Interviewer: The target is bacteriophage antitermination protein Q from Salmonella enterica: HTYMNHMLICEYLWLQMHDRLRASRKRITDDMTGNLIALAGIMTWNAGQLMSGKENAEIFAPSYAAQEIGVSDKAWWKSYKKHWKFMYDKCAELDLNALEKLMKKI

The starting design is a 75-residue minibinder: MKKILKALAKSGGLYGQIYFAIDLLDKSPPTKEQLKAIKNFVSAGLKASKSKNPKKTFKEAVDKFKEVLEAYGLN

Predicted structure:
Amino acid sequence: HTYMNHMLICEYLWLQMHDRLRASRKRITDDMTGNLIALAGIMTWNAGQLMSGKENAEIFAPSYAAQEIGVSDKAWWKSYKKHWKFMYDKCAELDLNALEKLMKKI
Amino acid sequence: MKKILKALAKSGGLYGQIYFAIDLLDKSPPTKEQLKAIKNFVSAGLKASKSKNPKKTFKEAVDKFKEVLEAYGLN
Repeated sequence: HTYMNHMLICEYLWLQMHDRLRASRKRITDDMTGNLIALAGIMTWNAGQLMSGKENAEIFAPSYAAQEIGVSDKAWWKSYKKHWKFMYDKCAELDLNALEKLMKKI
Repeated sequence: MKKILKALAKSGGLYGQIYFAIDLLDKSPPTKEQLKAIKNFVSAGLKASKSKNPKKTFKEAVDKFKEVLEAYGLN
């Protein structure tokens, strides 16, 4: 019941990330694509937990995310950490856009 | 793209709460108490969307949504 929502949000995060990388004109390897899709899945879970307002939100630490996608600590700090933050910021942006719609009605 | 927004509205987290409040407003004008509760929820949600402490601030926003439900008798 919630895994379909998970897949749709994950696709959104990947598309946002892909558009950003294309705009920067950076070369995207197949390994990077796979790593970023996996990262989007982990962020989708984390954002859902945090943004549900649960007192005991269960989230994956950045170190787990780096281990799960199989990148070195160096690659994480130089590259993937900023993509991780961008993906979180995109989830928060969706909340903000929805709140702006609500604000227009009050 | 619209499918993603619809999925977020159904999630039951903050997204679902925001769209639930929109639906309440679309159905009828709110009372003074209901409008105050919705404004407080919006304020908490804006804080959470910009916060460096999302665990705490999203919980605060969800708690404010409980007050919206109370104002509508929907507990």

How does it sit?

Designer: Binder helices 2 and 3 gather around target L99, L102 and I106, with binder D26 forming a salt bridge to target K105. Helix 1 lies against target I9 and Y12, and helix 4 covers target L50, M51 and the following loop. All structures and binding effects here are computed, not measured.

Interviewer: True or false: K50A, K55E and K59Q together change binding very little.

Designer: False; predicted binding deteriorates sharply. Binder K55 loses target L50 and A57, K59 loses target G53 and E55, and position 50 stays marginal. Removing positive charge near target E55 may contribute. The start remains the working design.

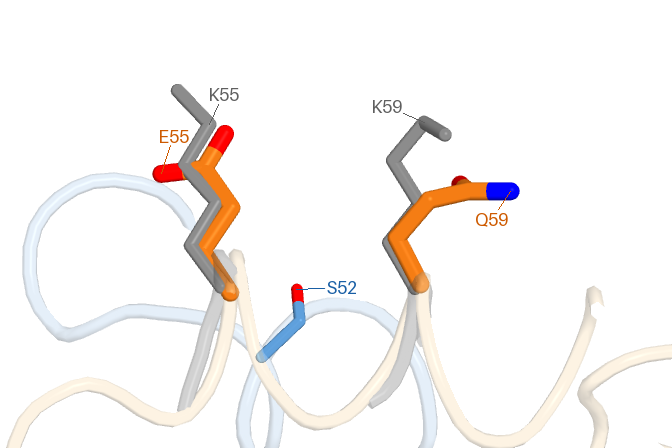
K55E and K59Q near target S52, with the old binder overlaid on the new pose, old side chains gray, new ones orange and target residues blue. Dashes in these pictures mark polar contacts in a single prediction; the description keeps to bonds found in a majority of the models.

Interviewer: Do K3Q, D26E and F58L weaken or strengthen binding?

Designer: They weaken it greatly in the prediction, leaving no reliable pose. Binder D26 pairs with target K105 and F58 covers target L50 and M51, so altered reach at either could matter.

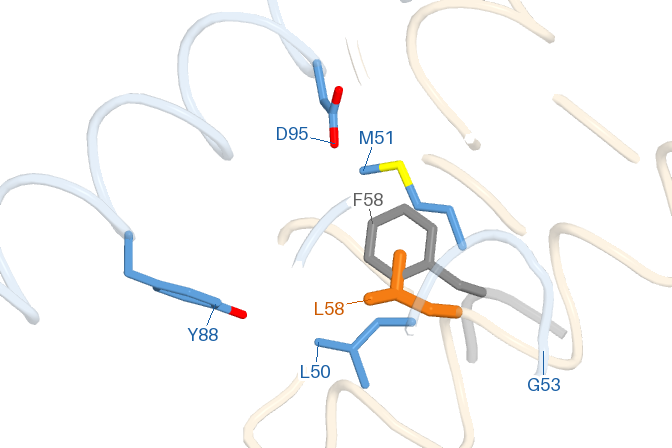
F58L with target L50, M51, Y88 and D95.

Interviewer: Does the L25E, F41Y, K55R variant hold on more tightly?

Designer: Seemingly not; its modelled grip loosens drastically, and its placement is uncertain. Binder L25 and F41 touch target I106 and L102 respectively, greasy surfaces that may resist polar groups, though no mutation is isolated.

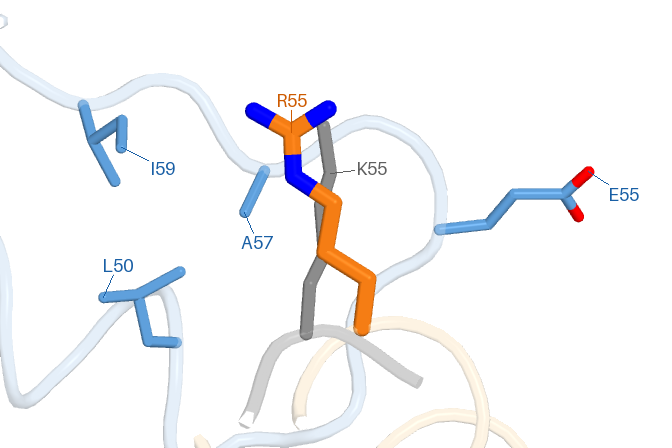
K55R with target L50, E55 and A57.

Interviewer: Describe the change in affinity from L14H.

Designer: Predicted affinity rises. Like leucine, histidine rests against target D95 and makes a backbone hydrogen bond with target M51. It also hydrogen-bonds to D95, which probably explains the gain. This becomes the working design.

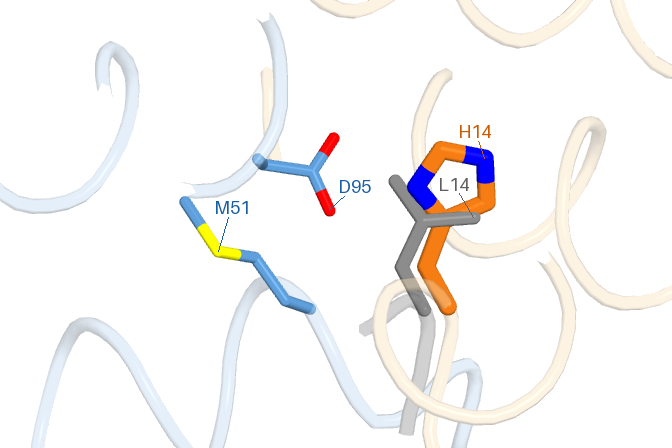
L14H with target M51 and D95.

Interviewer: K59F would impair recognition. True?

Designer: Not true; predicted recognition stays about steady. The ring lies against target G53 and E55 as lysine does, suggesting that this charge is dispensable on its own. The working design keeps lysine.

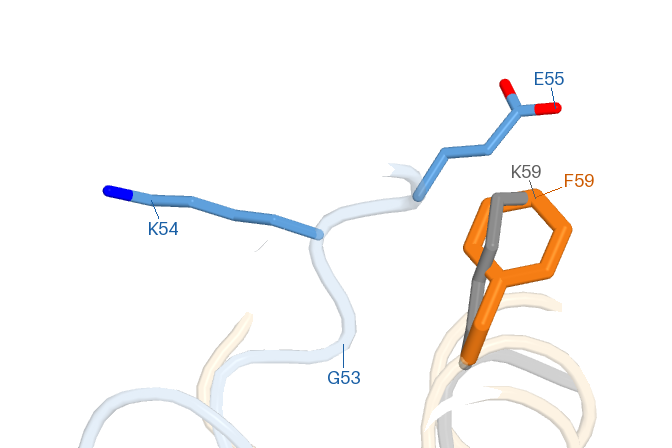
K59F with target G53, K54 and E55.

Interviewer: Suppose I introduce M1W, S11Y and I18Y. What happens?

Designer: Predicted binding decreases steeply. Binder W1 still meets target Y12, and Y11 gains a broad patch around target N5 and I9, plus a hydrogen bond to target T44's backbone. But Y18 loses target L102, perhaps costing more than the new contacts repay.

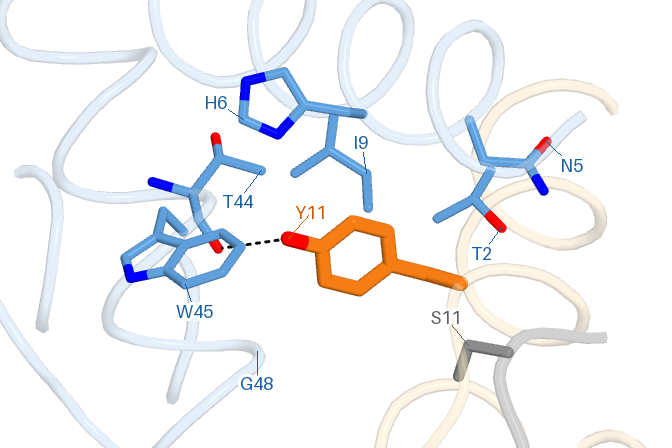
S11Y with target N5, I9, T44 and their neighbors.

Interviewer: True or false: V62Q makes little difference.

Designer: False; computed binding deteriorates. Both side chains touch target G53 from helix 4, and binder S49 even gains a hydrogen bond to target D95. The contacts don't explain the loss.

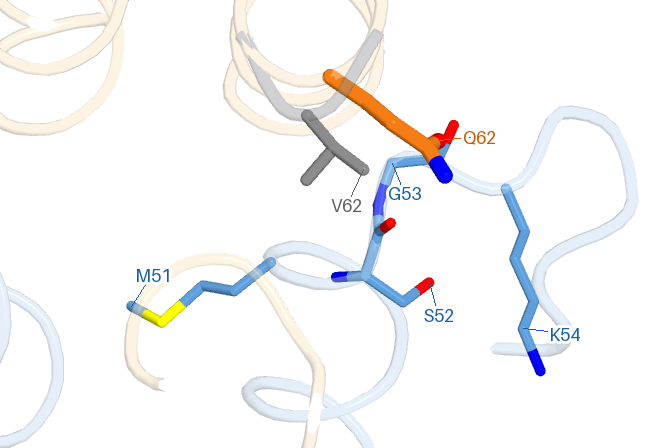
V62Q with target M51 through K54.

Interviewer: Does F58P weaken or strengthen binding?

Designer: It is predicted to weaken it severely. Proline keeps target L50 and M51 but loses D95, and binder K55 loses its hydrogen bond to target A57's backbone. Proline is smaller and lacks a backbone NH, so it may also distort helix 4.

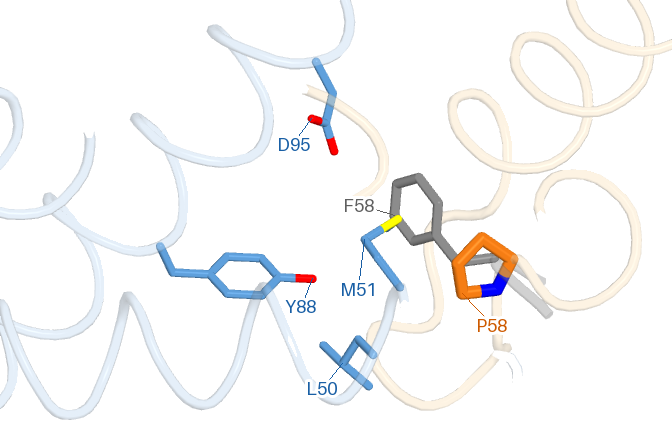
F58P with target L50, M51, Y88 and D95.

Interviewer: Does P54M hold on more tightly?

Designer: Seemingly not; the modelled grip loosens. Proline touches target L50 and Y88, methionine only Y88. The compact ring probably fits better at this early position in helix 4, where proline is easily accommodated.

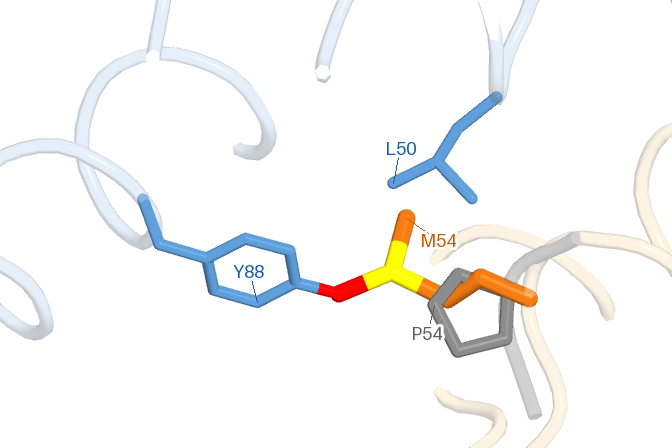
P54M with target L50 and Y88.

Interviewer: How does affinity respond to A7V?

Designer: Predicted affinity holds roughly steady. Alanine touches target N5 from helix 1, while valine has no consistent partner, so that contact seems minor. The working design still carries only L14H.

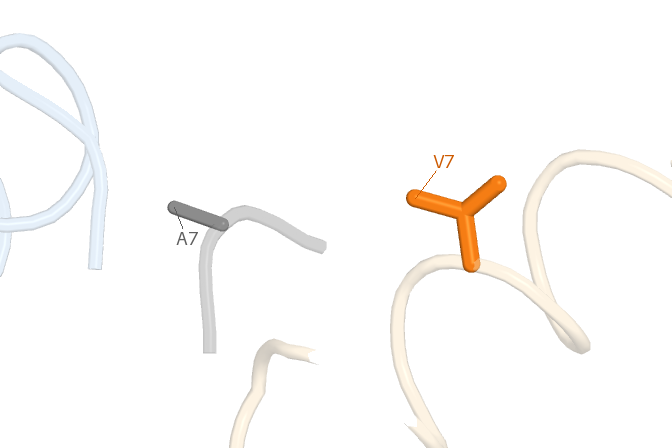
A7V, with the old binder overlaid on the new pose and no target residue near enough to draw.

Interviewer: I4E, Y15V and V42S would impair recognition. True?

Designer: Not true; predicted recognition improves. Binder E4 keeps target I9 and Y12 and trades L8 for L94. V15 retains only target D95, S42 merely grazes target L102 and M103, and binder L5 and K39 pick up target L94 and I106 respectively. With binder L46 also losing contacts, the gain has no obvious source. All three mutations join the working design.

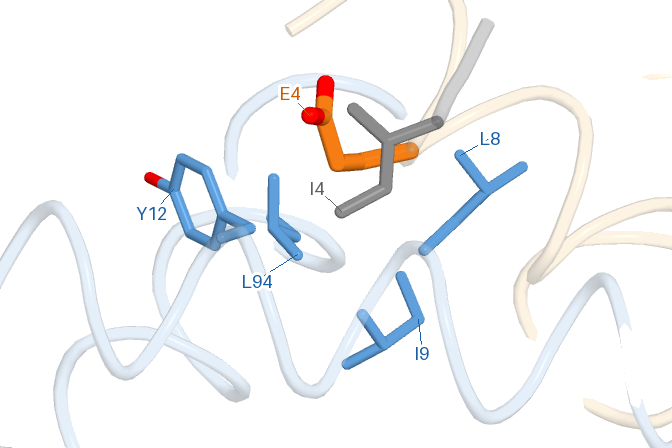
I4E with target L8, I9, Y12 and L94.

Interviewer: What happens if I add A7Y, L25T and K55R?

Designer: Predicted binding plunges, and no dependable pose emerges. Binder A7 sits by target N5, L25 against target K105 and I106, and K55 bonds to target A57's backbone. Both variants changing L25 and K55 together lose their pose, but the blame can't be divided.

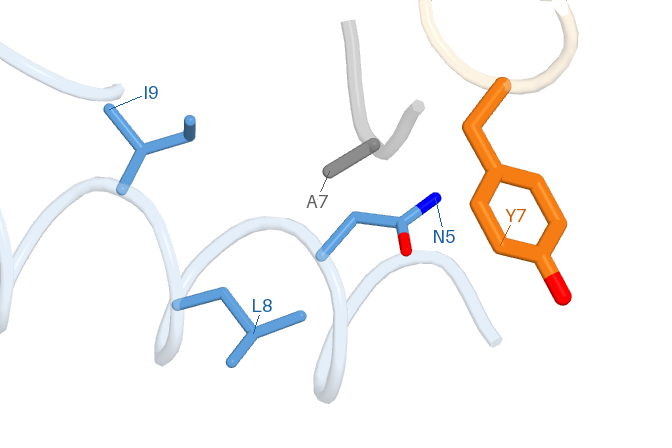
A7Y overlaid on the earlier design's pose, with target N5, L8 and I9.

Interviewer: True or false: A7V, L46F and F58W change binding very little.

Designer: True, as predicted. Binder V7 adds target L8, F46 settles against target L96, L99 and M103, and W58 keeps phenylalanine's contacts while hydrogen-bonding to target Y88. Losses at binder I22, P54 and K55 may offset this. None is carried forward.

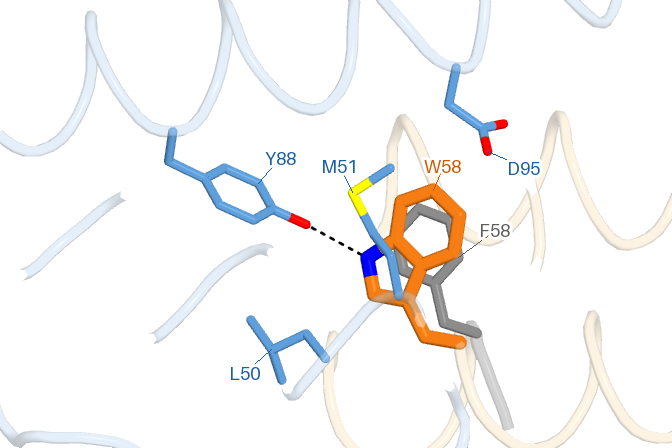
F58W with target L50, M51, Y88 and D95.

Interviewer: Does L25I weaken or strengthen binding?

Designer: Neither; predicted binding is about level. Isoleucine keeps target K105, though both it and binder K39 lose target I106. A similarly sized hydrophobic side chain seems sufficient. Leucine stays.

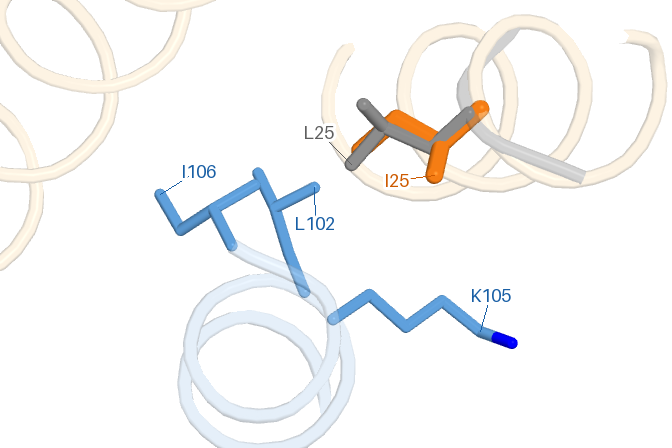
L25I with target L102, K105 and I106.

Interviewer: Does the M1H, H14K, S42Y variant grip more tightly?

Designer: Seemingly not; the modelled grip is far looser. Binder H1 has no steady partner, K14 forms a salt bridge with target D95, and Y42 presses against target L99, L102, M103 and I106. However, the pose shifts, position 14 loses its backbone bond to target M51, and binder E4 loses its contacts. That displacement may outweigh the gains.

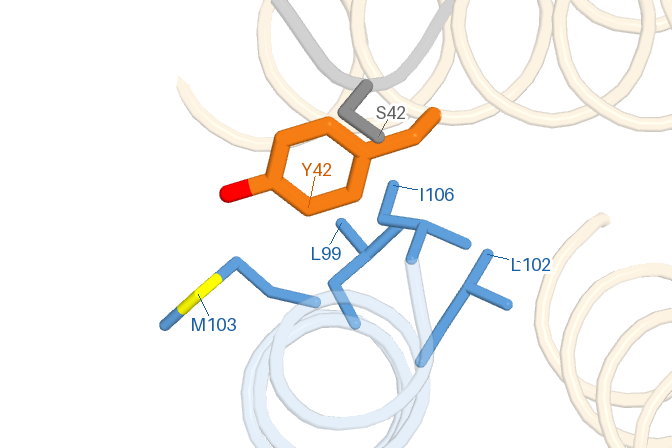
S42Y with target L99, L102, M103 and I106.

Interviewer: Describe the effect of H14I.

Designer: Predicted affinity falls steeply. The backbone bond to target M51 survives, but the hydrogen bond to target D95 goes. Leucine lacks that bond too, yet still touches D95; isoleucine doesn't, so its branching near the backbone may also fit poorly.

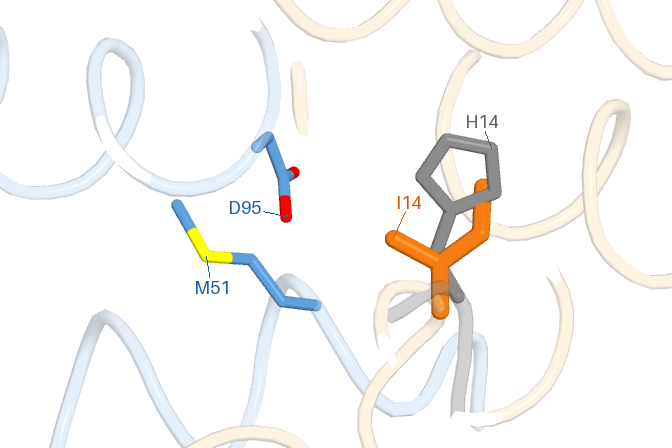
H14I with target M51 and D95.

Interviewer: I18E would impair recognition. True?

Designer: True; predicted recognition is badly impaired, with no trustworthy pose. Isoleucine nestles among target A98, L99 and L102, where burying a charge would probably be costly.

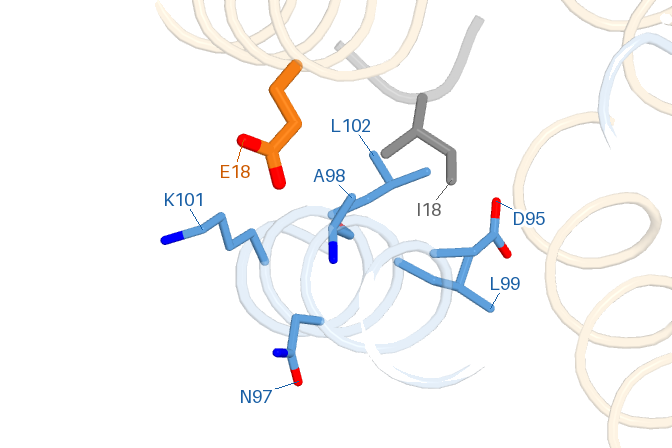
I18E overlaid on the earlier design's pose, with target A98, L99 and L102.

Interviewer: And if I introduce K10S, G13H and I18V?

Designer: Predicted binding decreases. Position 10 still only brushes target N5, while binder H13 gains target S52 and a backbone bond to target M51. V18 keeps isoleucine's partners, and binder E4 loses target I9. Valine may fill less space, or the loop may need glycine's flexibility.

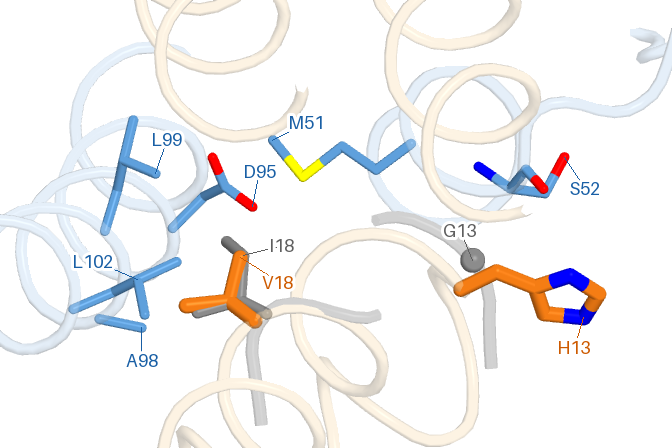
I18V and G13H with target M51, S52, A98, L99 and L102.

Interviewer: Which design comes out best?

Designer: The one carrying I4E, L14H, Y15V and V42S, with a confidently modelled interface and far better predicted binding than the start: MKKELKALAKSGGHVGQIYFAIDLLDKSPPTKEQLKAIKNFSSAGLKASKSKNPKKTFKEAVDKFKEVLEAYGLN

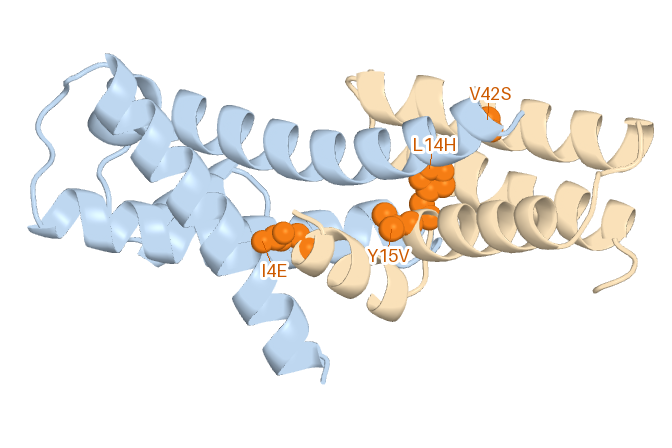
The final complex, with the target pale blue, the binder pale orange and mutated side chains as orange spheres.

Interviewer: What does this target want from a binder?

Designer: The predictions favor a hydrophobic face against target A98, L99, L102 and I106, built from binder I18, I22, I38, F41 and leucine or isoleucine at 25, with D26 pairing with target K105. They favor histidine at 14, bonding to target M51 through its backbone and to D95 through its side chain. On helix 4 they favor proline at 54, an aromatic ring at 58 and valine at 62, and every variant replacing K55 fares badly, though always alongside other mutations. Positions 7 and 59 allow some variation. The predictions argue against a buried charge at 18, isoleucine at 14, proline at 58, and assuming that extra contacts mean tighter binding.